User: What does the starting design look like, and how does it sit on ZapB, the bacterial cell division protein?

Target: MTMSLEVFEKLESKVQQAIDTITLLQMEIEELKEKNNALAQEVHSAQNGREELERENQQLREQQNGWQDRLQALLGRMEEV

Starting binder: SELLRRAKSLLRRLQALERRIIRRMHRLKRELIQAVEEAQENGASKWVINAIIDNAADRWDIRMAFLRQVRALEREVRAAIRAEEENIRRNS

Computed backbone of the complex, before any changes:
Amino acid sequence: MTMSLEVFEKLESKVQQAIDTITLLQMEIEELKEKNNALAQEVHSAQNGREELERENQQLREQQNGWQDRLQALLGRMEEV
Amino acid sequence: SELLRRAKSLLRRLQALERRIIRRMHRLKRELIQAVEEAQENGASKWVINAIIDNAADRWDIRMAFLRQVRALEREVRAAIRAEEENIRRNS
Repeated sequence: MTMSLEVFEKLESKVQQAIDTITLLQMEIEELKEKNNALAQEVHSAQNGREELERENQQLREQQNGWQDRLQALLGRMEEV
Repeated sequence: SELLRRAKSLLRRLQALERRIIRRMHRLKRELIQAVEEAQENGASKWVINAIIDNAADRWDIRMAFLRQVRALEREVRAAIRAEEENIRRNS
């Protein structure tokens, strides 16, 4: 069967459009993957930061309770007199 | 002929795209294996590991669809090449 120029040019346009579309979508997938990896690293870093702040907060609460205990003990001795 | 030259050029472009898609699919497989291994070493839950697998499966399916489309177009262009070659032989 002899292929006319018009039939071929329709096929050519379809193929060119598919190549351009697939190439663009592959690039967008790579960009989304890079963004996803960066966000995963941000989440991991935030989780580590939260855990460190929780540990620091507990230490500060223990330090604060320490001087409160000493003050209450001193005030108690003051009442004995 | 000009038409035959254009058709063959189009086939070469499709084949190059096919190779690129296949390379990216191979990369996805390697990255999946590595991601699962790293998650296991870090003590991730089975829920996290399954999410990694599901994400990779979705990405694989998208690339497989691209590959099937490219291969279908290669068949159409090869048919066009064969038809034009036959036309040239009949008119020589």

Model: The binder lays two helices along the helical target. Its Leu10, Leu14, Leu17, Phe66 and Leu73 cover a largely nonpolar strip including target Val15, Ile19 and Ile22, with salt bridges nearby. All structures and binding outcomes here are predictions from modeled complexes, not measurements.

User: After Ala51Phe, does the binder bind more or less avidly?

Model: More avidly, the prediction says. Ala51, on the second helix, has no stable contact, whereas the ring reaches target Asn36 and Ala40. That added surface seems to outweigh a lost hydrogen bond from binder Arg24 to target Gln26. This variant becomes the incumbent, the design to beat.

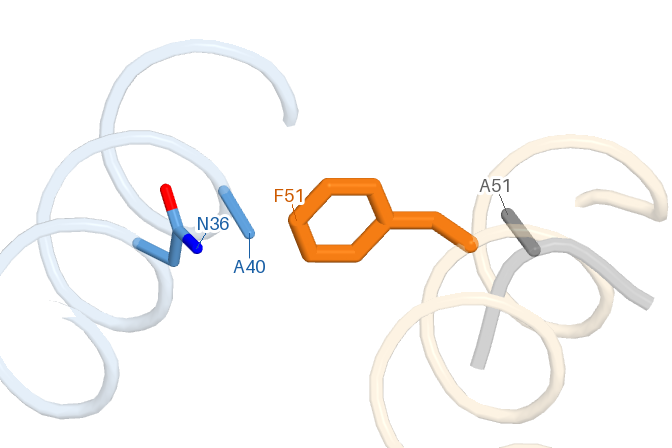
Ala51Phe by target Asn36 and Ala40, with the old side chain gray (overlaid on the new pose), the new one orange and target residues blue. The close-ups each come from a single predicted structure, whose polar contacts are dashed; the text follows the consensus of the predictions, so the two can differ.

User: What happens to binding with Leu14Phe and Arg24Lys?

Model: It likely drops sharply. In the incumbent's first helix, Leu14 rests on target Val15 and Ile19, and Arg24 grazes target Gln26. The variant has no reliable modeled placement, so crowding by the ring is only a guess.

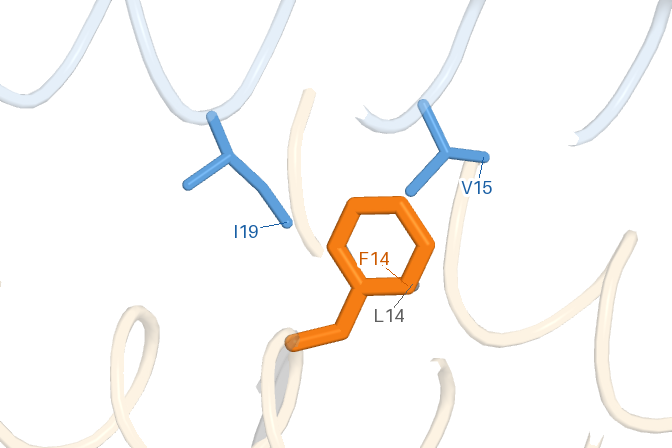
Leu14Phe, overlaid on the earlier pose, with target Val15 and Ile19.

User: Would the binder bind better or worse after Leu3Phe?

Model: Worse, by prediction. The ring keeps leucine's contact with target Phe8 and adds target Met3, but binder Arg13 leaves target Ile19. Extra bulk at this tip may shift the first helix.

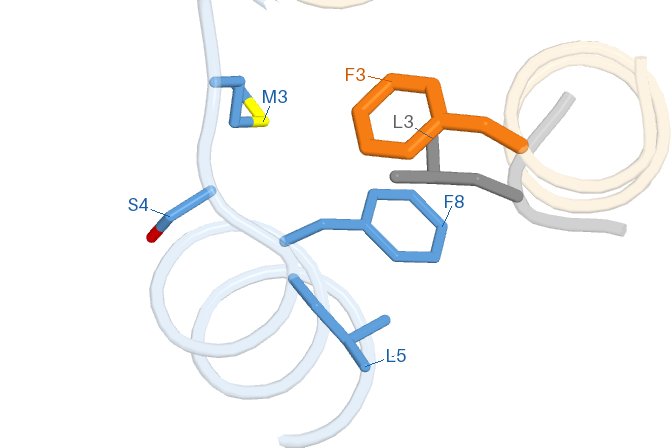
Leu3Phe with target Met3, Leu5 and Phe8.

User: Is Glu76Trp an improvement over the incumbent?

Model: No, it's a predicted step backward. Tryptophan still touches target Leu11 but gives up glutamate's salt bridge to target Lys14, and binder Leu73 loses target Val15. A large nonpolar group may suit this charged edge poorly.

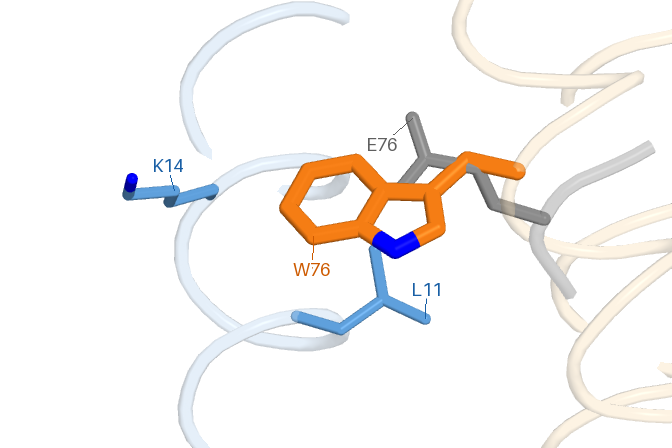
Glu76Trp with target Leu11 and Lys14.

User: With Phe66Asn and Leu73Met, is binding more or less avid?

Model: Less avid, the model suggests. Phe66 spans target Ile22, Leu25, Gln26 and Ile29, while the small, polar asparagine keeps only Ile22. Position 73 holds target Val15 and trades Lys14 for Ala18. Uncovering the greasy patch is a plausible cause, though neither edit is isolated.

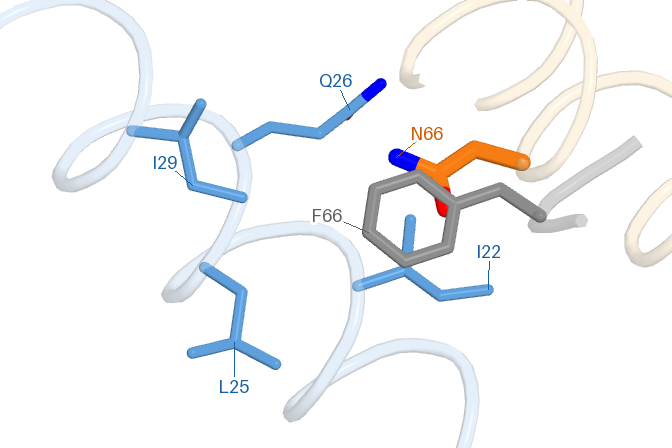
Phe66Asn with target Ile22, Leu25, Gln26 and Ile29.

User: What do Arg63Tyr and Leu73Phe do to binding?

Model: It likely goes up. Arg63 bonds to target Gln26 and Glu30; tyrosine hydrogen-bonds to Glu30 and leans on Ile29. Phe73 adds target Ala18 to leucine's Lys14 and Val15. The rings may cover the nonpolar strip better, although binder Glu76 loses its salt bridge. Both edits join the incumbent and share the credit.

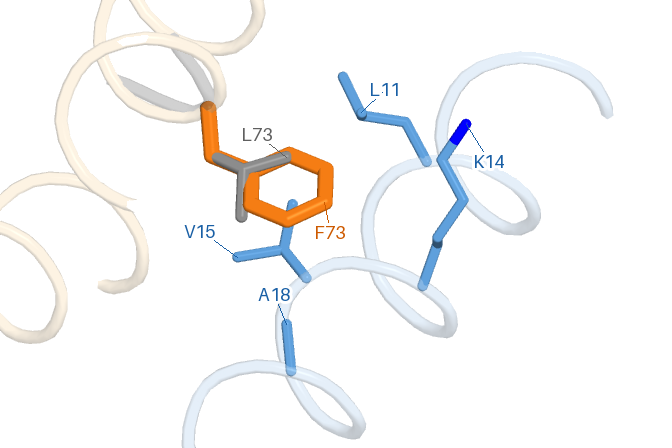
Leu73Phe with target Leu11, Lys14, Val15 and Ala18.

User: Would binding be better or worse after Asn42Asp and Gly43Arg?

Model: Neither, it is expected to be similar. At the turn between the binder's helices, position 42 exchanges a backbone hydrogen bond to target His44 for packing, and position 43 only brushes it either way. Neither new charge finds a salt bridge, and the incumbent stays.

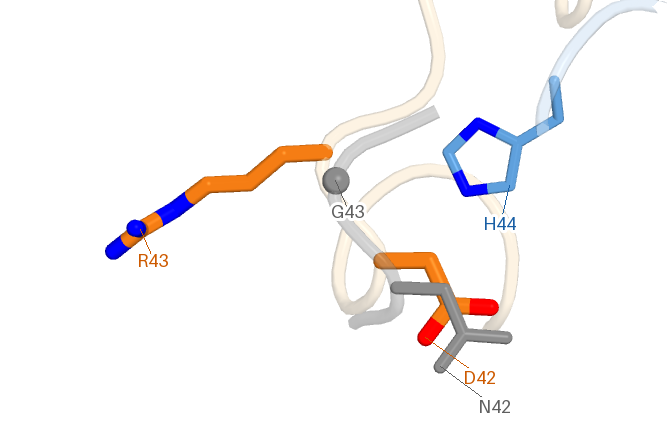
Asn42Asp and Gly43Arg with target His44.

User: Do Val48Gln and Tyr63Leu improve on the incumbent?

Model: No, the prediction is a setback. Val48 sits against target Val43, but polar glutamine merely skims His44. Leucine gives up tyrosine's contacts with target Ile29 and Glu30, scarcely reaching Gln26. Binder Ser45 and Trp47 also lose contacts, so either edit may loosen this end.

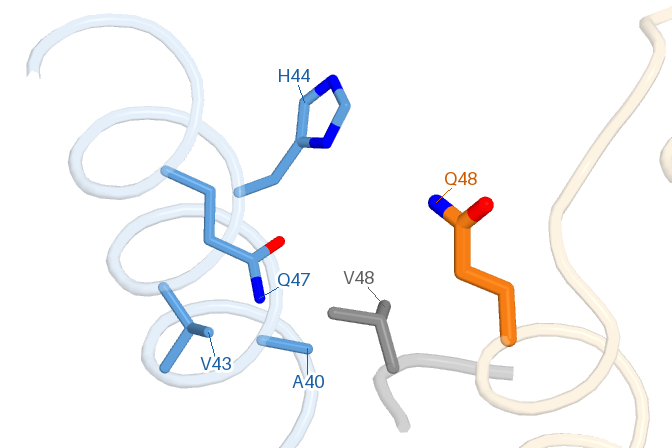
Val48Gln with target Ala40, Val43, His44 and Gln47.

User: After Leu17Phe and Arg24Asp, is binding more or less avid?

Model: Apparently neither; predicted binding looks unchanged. Phe17 covers target Ile19 and Ile22 as leucine does, and position 24 goes from packing against target Gln26 to hydrogen-bonding with it. Gains by binder Leu10 and Arg13 may offset losses by Leu14 and Tyr63. Neither edit is kept.

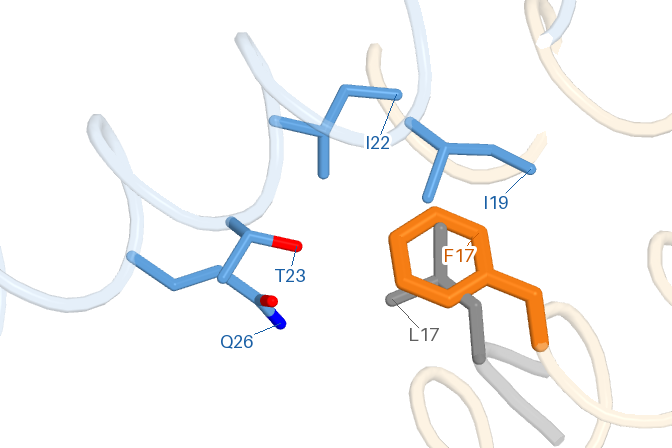
Leu17Phe with target Ile19, Ile22, Thr23 and Gln26.

User: What happens with Leu17Gly and Glu76Met?

Model: Binding likely goes down. Glycine abandons leucine's hold on target Ile19 and Ile22, and it tends to destabilize helices. Methionine touches target Leu11 just as glutamate does, so the gap at 17 is the more visible suspect.

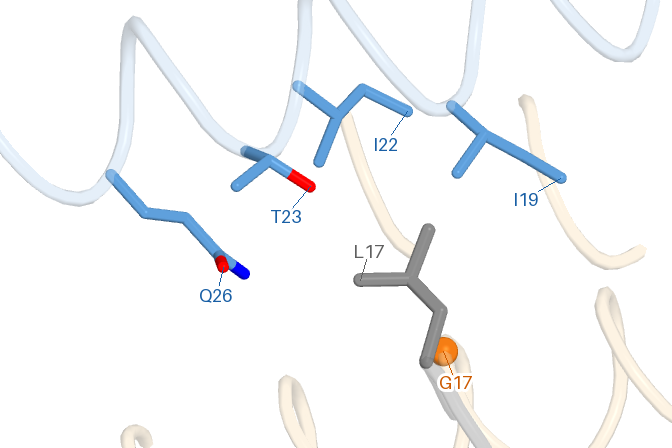
Leu17Gly with target Ile19, Ile22, Thr23 and Gln26.

User: Would the binder do better or worse with Ile21Ser and Asn42Thr?

Model: Worse, according to the model. Ile21 lightly touches target Ile22 and Gln26, and serine hydrogen-bonds to Gln26. However, Thr42 loses the backbone bond to target His44, and binder Val48 leaves target Val43. An exposed hydrogen bond, competing with water, may be poor compensation.

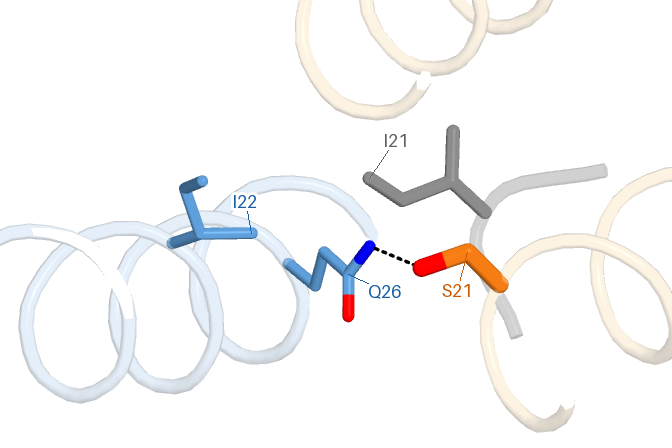
Ile21Ser with target Ile22 and Gln26.

User: Is Leu17Phe with Leu28Asn an improvement?

Model: Yes, a predicted improvement. Position 17 again keeps target Ile19 and Ile22, while position 28 goes from no lasting contact to just reaching target Lys33. Binder Leu10, Arg13 and Ala44 gain contacts as Leu14, Asn55 and Arg59 lose some. These shifts don't clearly explain the result, and Phe17 brings no gain alongside Asp24, so the credit stays with the pair. Both enter the incumbent.

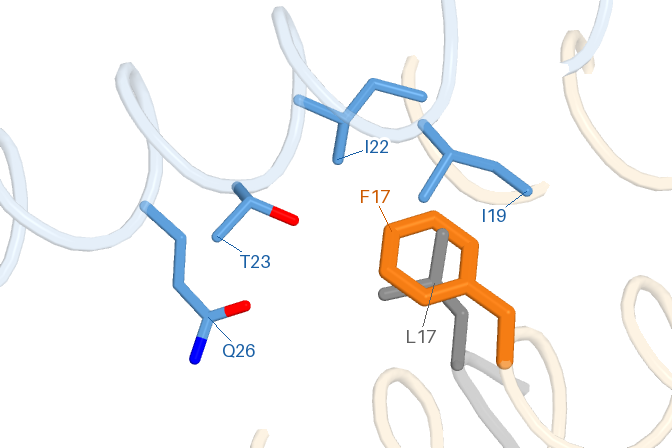
Leu17Phe beside target Ile19, Ile22, Thr23 and Gln26.

User: After Arg6Lys and Phe51Asn, is binding more or less avid?

Model: Less avid, it seems from the model. Lysine keeps target Phe8 and the salt bridge to Glu9 but loses arginine's bridge to Glu12. Asn51 gives up the ring's contacts with target Asn36, Leu39 and Ala40, and binder Ala44 and Val48 also disengage. Both edits may contribute.

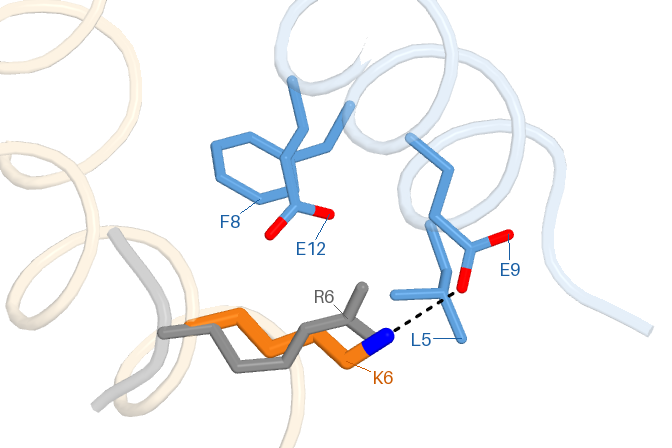
Arg6Lys with target Phe8, Glu9 and Glu12.

User: What happens to binding with Leu3Val and Ala80Val?

Model: It likely stays put. Position 3 keeps target Phe8 and adds Leu5, while position 80 keeps target Met3 and adds Phe8. Binder Glu76 leaves target Leu11. This end seems to tolerate small branched side chains without rewarding them, so the incumbent stands.

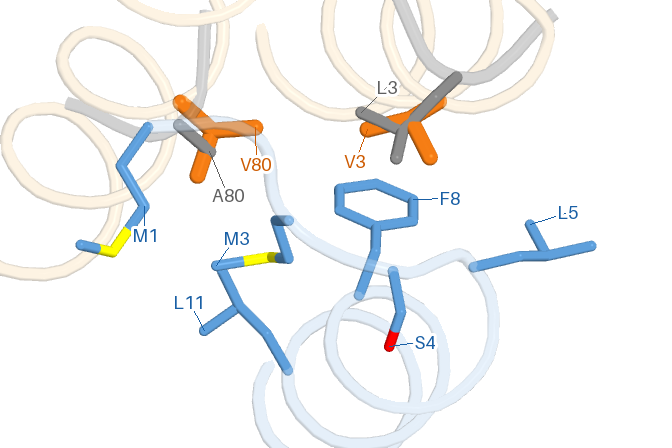
Leu3Val and Ala80Val with target Met3, Leu5, Phe8 and Leu11.

User: Would binding be better or worse after Glu84Met and Asn87Val?

Model: Neither, the prediction is much the same. Met84 reaches target Met3 and Phe8 where glutamate has no firm contact, but Val87 drops asparagine's contact with target Thr2. Packing near the target's loose tip may be worth little, and the edits are set aside.

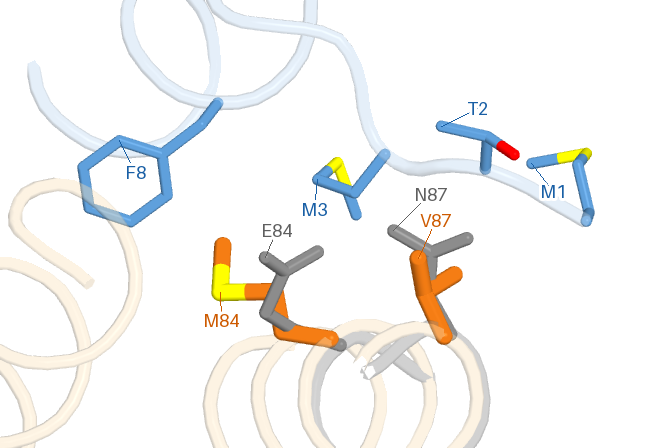
Glu84Met and Asn87Val with target Thr2, Met3 and Phe8.

User: Do Phe51Thr and Glu76Phe improve on the incumbent?

Model: No, they're predicted to be a large step backward. Threonine loses the ring's hold on target Asn36, Leu39 and Ala40. Phe76 touches only target Leu11, like glutamate, while binder Phe73 loses target Lys14. The variant probably combines two liabilities, a small residue at 51 and a bulky one at 76.

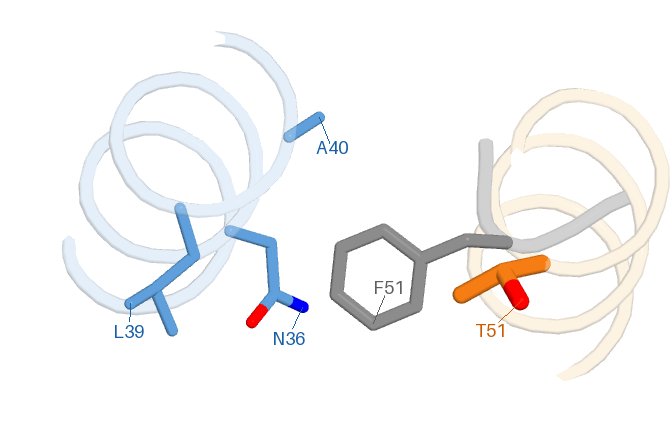
Phe51Thr with target Asn36, Leu39 and Ala40.

User: Which design is best overall?

Model: The one carrying Leu17Phe, Leu28Asn, Ala51Phe, Arg63Tyr and Leu73Phe. It is predicted to bind far better than the start, with a confidently modeled interface.

Final binder: SELLRRAKSLLRRLQAFERRIIRRMHRNKRELIQAVEEAQENGASKWVINFIIDNAADRWDIYMAFLRQVRAFEREVRAAIRAEEENIRRNS

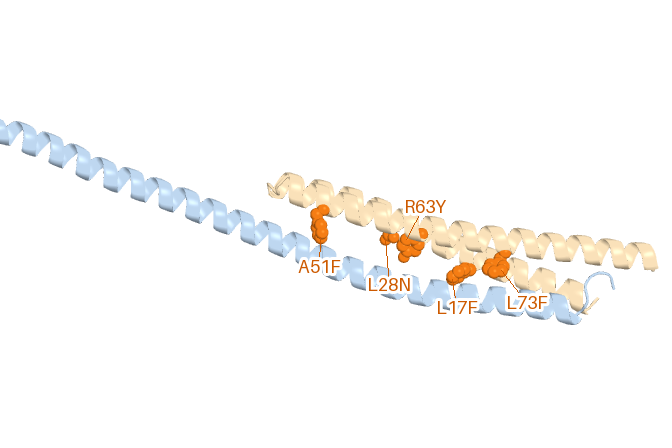
The final complex, with the target pale blue, the binder pale orange and side chains that differ from the start as orange spheres.

User: So what does this target want from a binder?

Model: The predictions favor nonpolar coverage along its helix, with aromatic rings in particular places. The clearest is binder Phe51, against target Asn36, Leu39 and Ala40. Evidence from paired edits supports Phe66 over target Ile22, Leu25 and Ile29, Tyr63 beside Ile29, Phe73 over Leu11 to Ala18, leucine or phenylalanine at 17 against Ile19 and Ile22, and Val48 against Val43. Around that strip, the best design keeps salt bridges from binder Arg6 to target Glu9 and Glu12, Arg27 to Glu30, and Glu31 to Lys33.

The predictions disfavor small or polar replacements at 51 and 66, glycine at 17, and bulky rings at 3, 76 and possibly 14. Extra contacts near the target's N-terminus bring no predicted gain.